Scientist: The target is Pathogenicity locus, from Alphaproteobacteria.

Its sequence, possibly a single domain: MKLPLHDDERRALRGARVRLGDVADLGADALGQATGIAPARCAELTALARFQRLGSVGPSLAADLWRLGYADVENLCGENPAQMYTQFCELVGQRVDPCVEDVFRCAVAQAQNPELPEEQRQWWFWTPMRGQARVDEASPGR

The starting minibinder: QSAAERYREKFIEEFQGLSLDEVRRPLSYLKKYEDENREFIRALRERYKREGKDEYLRILEEIFRQ

Co-folded model of the target and the binder:
Amino acid sequence: MKLPLHDDERRALRGARVRLGDVADLGADALGQATGIAPARCAELTALARFQRLGSVGPSLAADLWRLGYADVENLCGENPAQMYTQFCELVGQRVDPCVEDVFRCAVAQAQNPELPEEQRQWWFWTPMRGQARVDEASPGR
Amino acid sequence: QSAAERYREKFIEEFQGLSLDEVRRPLSYLKKYEDENREFIRALRERYKREGKDEYLRILEEIFRQ
């Protein structure tokens, strides 16, 4: 797991003995109290860390979810992965690889079901569902 | 490098983290939806060739021959 820390932020985490793996559990308020990092930035770093706990979501996709306006994993619940993909292509200004929709669908499925089987935490599992608006918590290969 | 190519490369890196025991099932999913995943499969095959991952390449070609 990686976070896009500036040098002063990296030093602040180190001085507070906050590991990158701790950020998601601490939350934005505790992170700010421990490190002195500004509240808005702590919210961003916390969201990025929490998104990367999702299977198939790496540092880049976590940043993309943040840029799309999602502030926490729970905010993904009920979202439309096909629409997220369309909005992301508009944000980027060009078509991105359609596997990005698969990752968005995988992320929404995991947000809606924390007990999602490991196989379904893999983005390639969701390729057959491209274009569908709703994530069915029991689909697609049960 | 386009945005599409950048994201495809990220997913290939994740895929290359799979062991030989782990890789067959994901490759079978890709084969089942080969038309939807054509660009990814081509890029994955080329990455295996370029990096000399001969056993992975052999498994990929075996699956996609079916």

All structures and outcomes here are computed predictions, not measurements.

Should the first trial's binder mutations, R8N, E14D, E36D and F40P, go into affinity maturation?

Colleague: No; they are predicted to undermine binding. In the starting design, binder R8 forms a salt bridge with target D97, binder E36 has a backbone hydrogen bond to target R130, and binder F40 rests on target C99 and W123. The variant cannot be placed reliably. Losing the bridge or putting proline in helix 3 could be responsible.

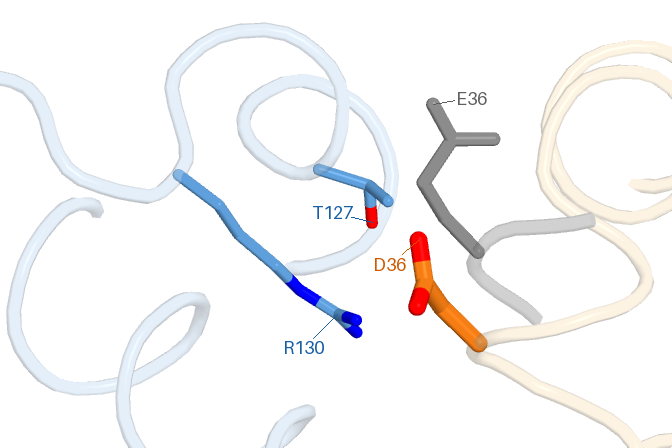
E36D is shown near target T127 and R130, with the old side chain gray, the new one orange and target residues blue. Dashes in these pictures mark polar contacts in a single prediction; only those that persist from model to model count as bonds in the text.

Scientist: Would S2A, A3T, E14Y and Y29F be a gain or a loss?

Colleague: Neither, by prediction, so the starting design remains the incumbent. The pose shifts, and binder Y14 packs against target W123 and W124, hydrogen bonding to the latter. But binder F29, lacking a hydroxyl, loses the hydrogen bond to target E119, and binder T3 leaves target Q94. The gains and losses may cancel.

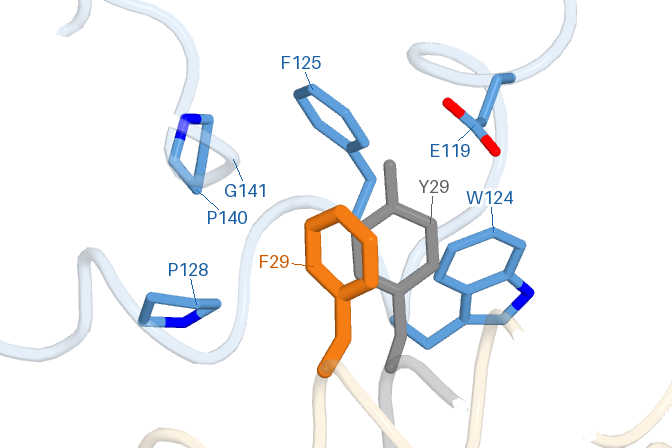
Y29F is shown with target E119, W124, F125 and P128.

Scientist: I'm considering ordering A3E, A4R, P26F and Y29F together. Is binding better or worse?

Colleague: Worse; predicted binding drops, and no dependable pose emerges. All four positions touch the target in the incumbent, with binder A4 against target V96 and D97 and binder P26 against target W124. Much larger side chains may not fit there.

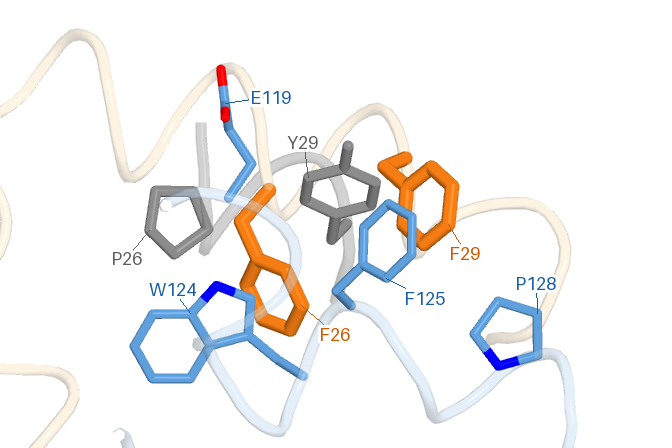
Y29F and P26F appear with target E119, W124, F125 and P128.

Scientist: Should Y29F, L30R, E39Q and F40L go forward?

Colleague: No; they are expected to weaken binding severely, and the binder's placement becomes uncertain. E39Q removes a negative charge near target D97, which sounds helpful, but Y29F removes the hydroxyl that bonds to target E119, and L30R puts a charge beside target W124. Their effects cannot be separated.

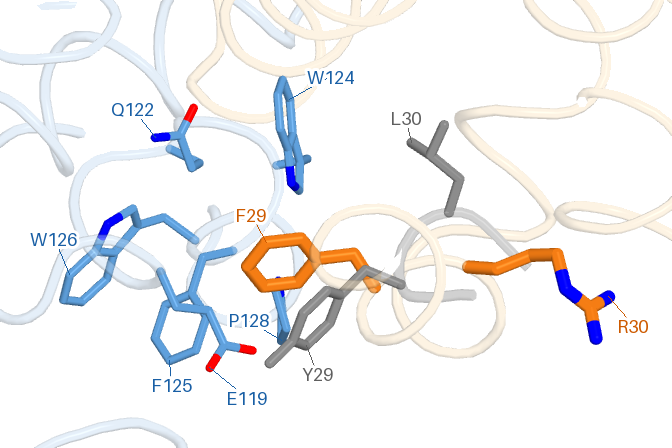
Y29F and L30R are overlaid on the earlier pose, near target E119, W124 and F125.

Scientist: Are S2T, R25K, Y29Q and F40L a gain or a loss?

Colleague: A large predicted gain, making this the incumbent. In a shifted pose, binder T2 and the backbone at binder A4 hydrogen bond to target Q94. Binder Q29 bonds to the backbone of target W124 and packs against that residue and target P128. This apparently outweighs losing the salt bridge and hydrogen bond to target E119, and most of the packing at binder position 40. No single mutation can take the credit.

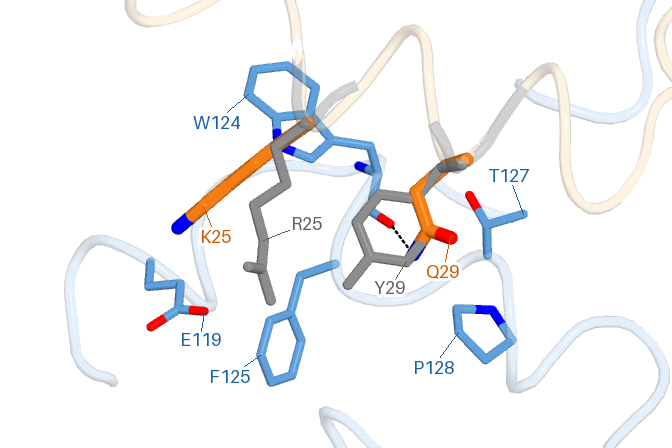
Y29Q and R25K appear near target E119, W124 and P128, with the old binder overlaid on the new pose.

Scientist: I'm thinking of ordering a variant with A4L, R6W, F15M and N37E. How does it compare with the incumbent?

Colleague: Far worse in the prediction, with no trustworthy pose. Binder A4 sits against target Q94 and V96, where leucine may be too big. Binder F15 gives up the ring that meets target W123, and N37E replaces a hydrogen-bond partner of target R130.

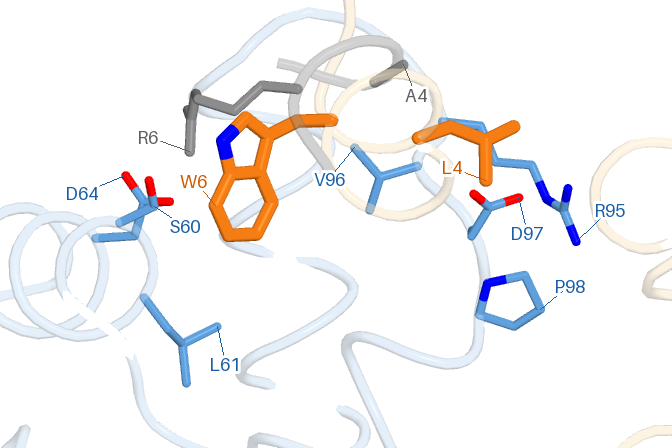
A4L and R6W are overlaid on the earlier pose, near target S60, D64 and V96.

Scientist: Do Y7Q, E36Q, N37K and L40F belong in the maturation round?

Colleague: No; they lower predicted binding. The binder sits differently, and none of the new residues keeps a consistent target contact. Binder Y7 normally packs among target L61, F88 and V100 while hydrogen bonding to target D64, a double role suited to a ring bearing a hydroxyl. E36Q and N37K also remove an acid and add a positive charge beside target R130, which plausibly hurts.

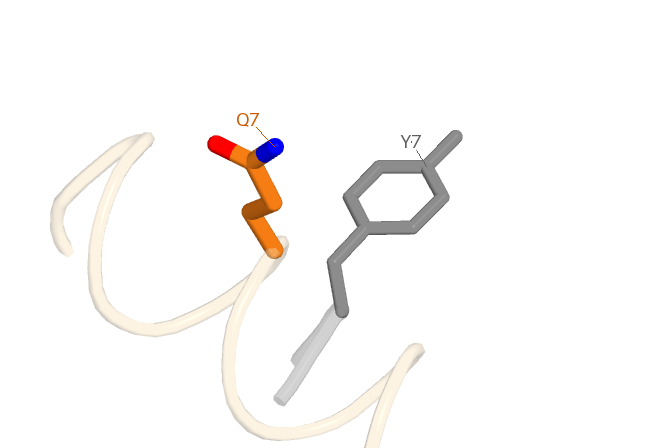
Y7Q is shown with the old binder overlaid on the new pose and no target residue near enough to draw.

Scientist: Would Q29P alone be a gain or a loss?

Colleague: A large predicted loss, leaving the pose unresolved. Proline has no side-chain amide to bond with the backbone of target W124, and it may also distort binder helix 2.

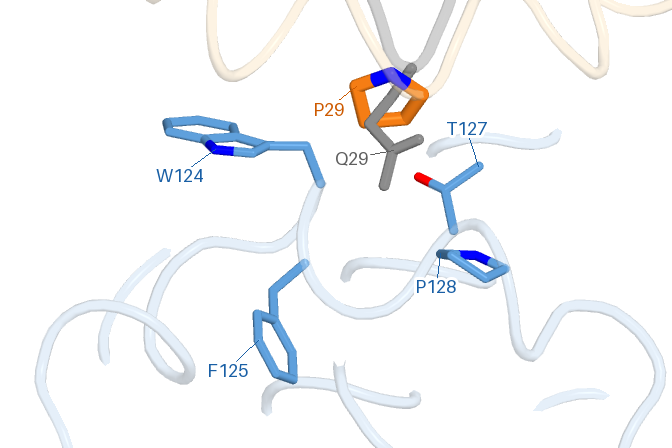
Q29P is overlaid on the earlier pose, beside target W124, F125, T127 and P128.

Scientist: If I order L27F, should I expect better or worse binding?

Colleague: Far worse, as modelled. Neither side chain makes lasting contact with the target, and the only lost contact is the packing of binder A4 against target Q94. The contacts don't explain so large a drop.

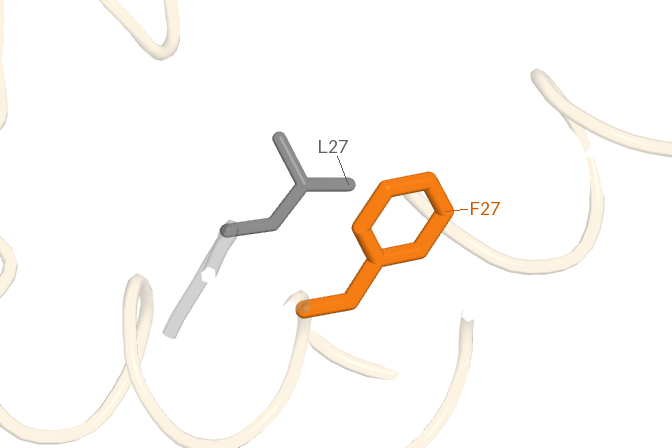
L27F is shown with no target residue close enough to draw.

Scientist: Should F11L, Q29M, L30F and Y33F go into maturation?

Colleague: No; computed binding falls sharply, and the variant has no reliable placement. Binder F11 covers a hydrophobic patch formed by target C99, V100, V103 and W123, which leucine may fill less well. Q29M also removes the amide facing target W124, so the blame may be shared.

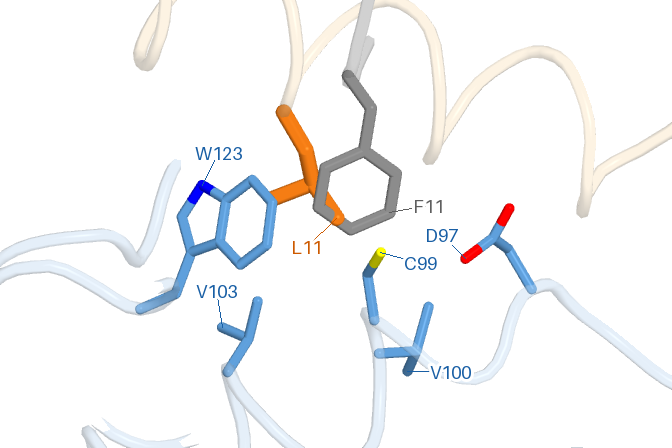
F11L is shown with target C99, V100, V103 and W123.

Scientist: Is T2S a gain or a loss?

Colleague: Neither; predicted binding is about the same, and the incumbent keeps threonine. Both residues carry a hydroxyl and hydrogen bond to target Q94, suggesting that the extra methyl matters little.

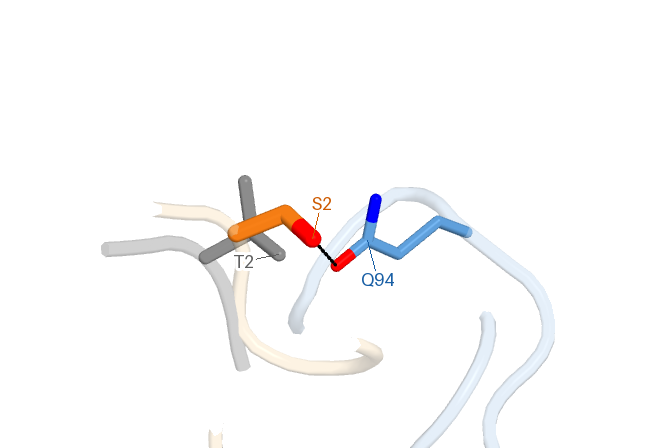
T2S is shown beside target Q94.

Scientist: Does an E36N variant bind better or worse than the incumbent?

Colleague: Much worse, by prediction, with no clear pose. In the incumbent, binder E36 forms a salt bridge with target R130. Asparagine is neutral and shorter, so this single mutation suggests that charge, reach or both matter here.

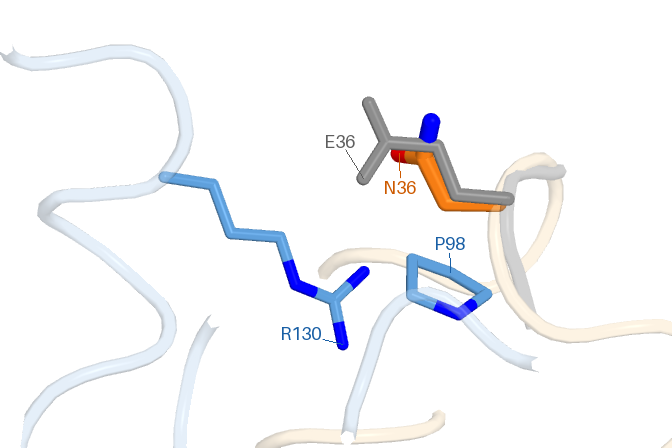
E36N is overlaid on the earlier pose, near target P98 and R130.

Scientist: Should F11K go forward?

Colleague: No; it is expected to damage binding badly, and the binder can no longer be placed with confidence. Lysine brings a charge to the patch around target V100, V103 and W123. Target D97 is nearby, but apparently cannot make up for the missing aromatic ring.

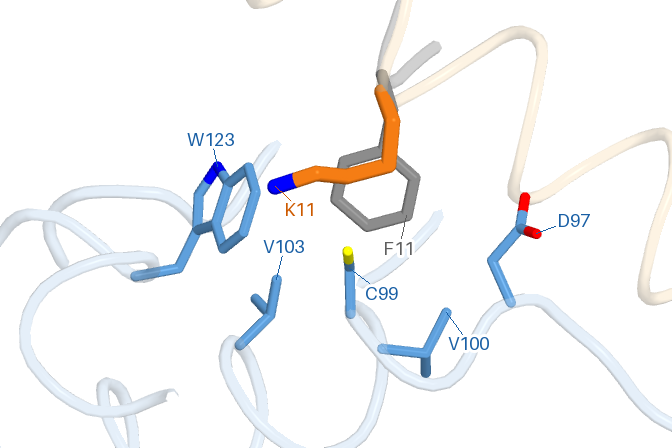
F11K is overlaid on the earlier pose, among target D97, C99, V100, V103 and W123.

Scientist: Would Q16A, K25E, Y33F and R65G be a gain or a loss?

Colleague: A predicted gain, and all four join the incumbent. Binder F33 keeps the packing against target T127 and P128 and adds target R130, while binder E39 no longer sits near the like-charged target D97. Either change may help, although binder Q29 loses its hydrogen bond to target W124. Binder E25 only grazes that tryptophan, and binder positions 16 and 65 make no persistent target contact.

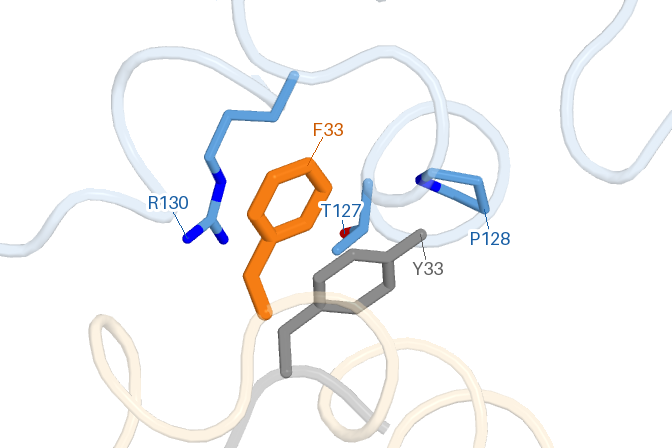
Y33F is shown with target T127, P128 and R130.

Scientist: I'm weighing an order for K32V. Better or worse?

Colleague: Better; predicted binding improves, and it becomes the incumbent. Both residues lie against target P128, and a backbone hydrogen bond from binder A3 to target Q94 disappears, so the contacts don't show why. A compact, nonpolar valine may suit the proline ring better than a flexible, charged lysine.

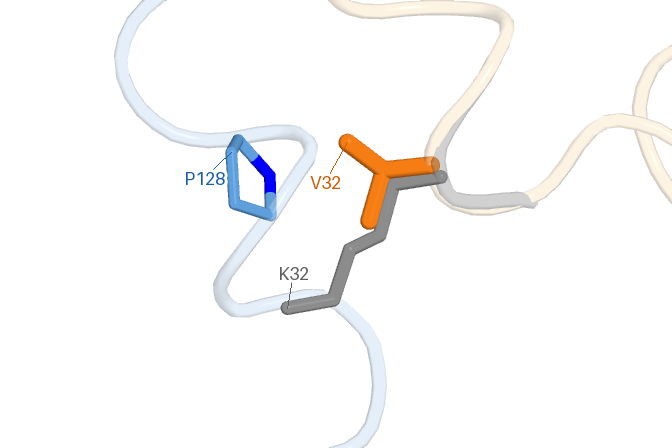
K32V is shown beside target P128.

Scientist: Should A3F, Y7E, L30G and L40I enter the maturation round?

Colleague: No; modelled binding is far weaker, without a credible pose. Y7E removes the ring from target L61, F88 and V100 and sets an acid beside target D64. Binder F3 may also crowd target F88 and V92, and glycine may loosen binder helix 2.

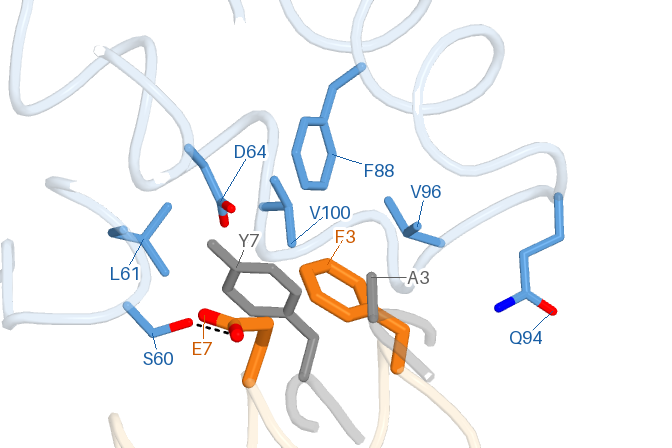
Y7E and A3F appear with target L61, D64, F88, Q94 and V100.

Scientist: On the present incumbent, is Q29P a gain or a loss?

Colleague: A predicted loss, so glutamine stays. This time a pose holds, with binder P29 touching target T127 and P128 but no longer target W124. Binder A4 also loses its packing against target Q94 and V96. New contacts, including a hydrogen bond from binder E25 to target W124, seem not to compensate. Since this incumbent's Q29 already lacks its hydrogen bond, lost packing or helix strain better fits both proline trials.

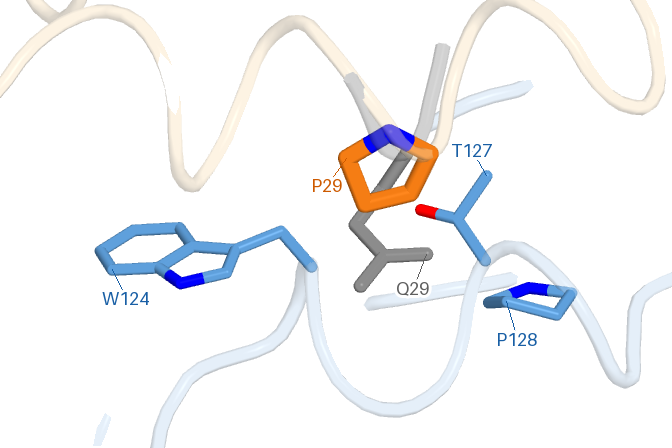
Q29P is shown with target W124, T127 and P128.

Scientist: Which design is best overall?

Colleague: The incumbent from the K32V trial, which is predicted to bind far better than the start and has a confidently modelled interface. It carries S2T, Q16A, R25E, Y29Q, K32V, Y33F, F40L and R65G.

Its sequence: QTAAERYREKFIEEFAGLSLDEVREPLSQLKVFEDENRELIRALRERYKREGKDEYLRILEEIFGQ

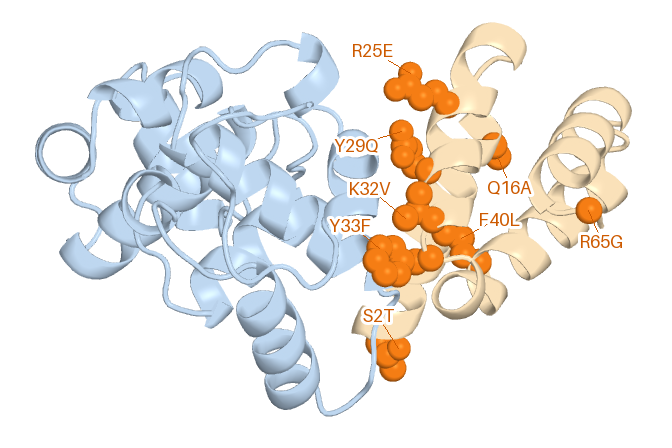
The final complex shows the target in pale blue and the binder in pale orange, with side chains that differ from the start as orange spheres.

Scientist: What does this target want from a binder?

Colleague: Along binder helix 1, the predictions favor two aromatics: Y7, packing against target L61, F88 and V100 and bonding to target D64, and F11, covering target C99, V100, V103 and W123. Near target Q94, they favor threonine or serine at binder position 2 and small residues at 3 and 4. The evidence for positions 3, 4 and 7 comes only from combined mutations.

Along target W124, T127 and P128, they favor the binder's uncharged Q29, V32 and F33, with valine's benefit seen on its own. Target R130 is best met by the binder's acidic E36, with N37 hydrogen bonding alongside. Bonds to target E119 appear dispensable.

The predictions argue against lysine at binder position 11, proline at 29 and asparagine at 36. They also disfavor phenylalanine at 27, a reminder that a position can matter without steadily touching the target.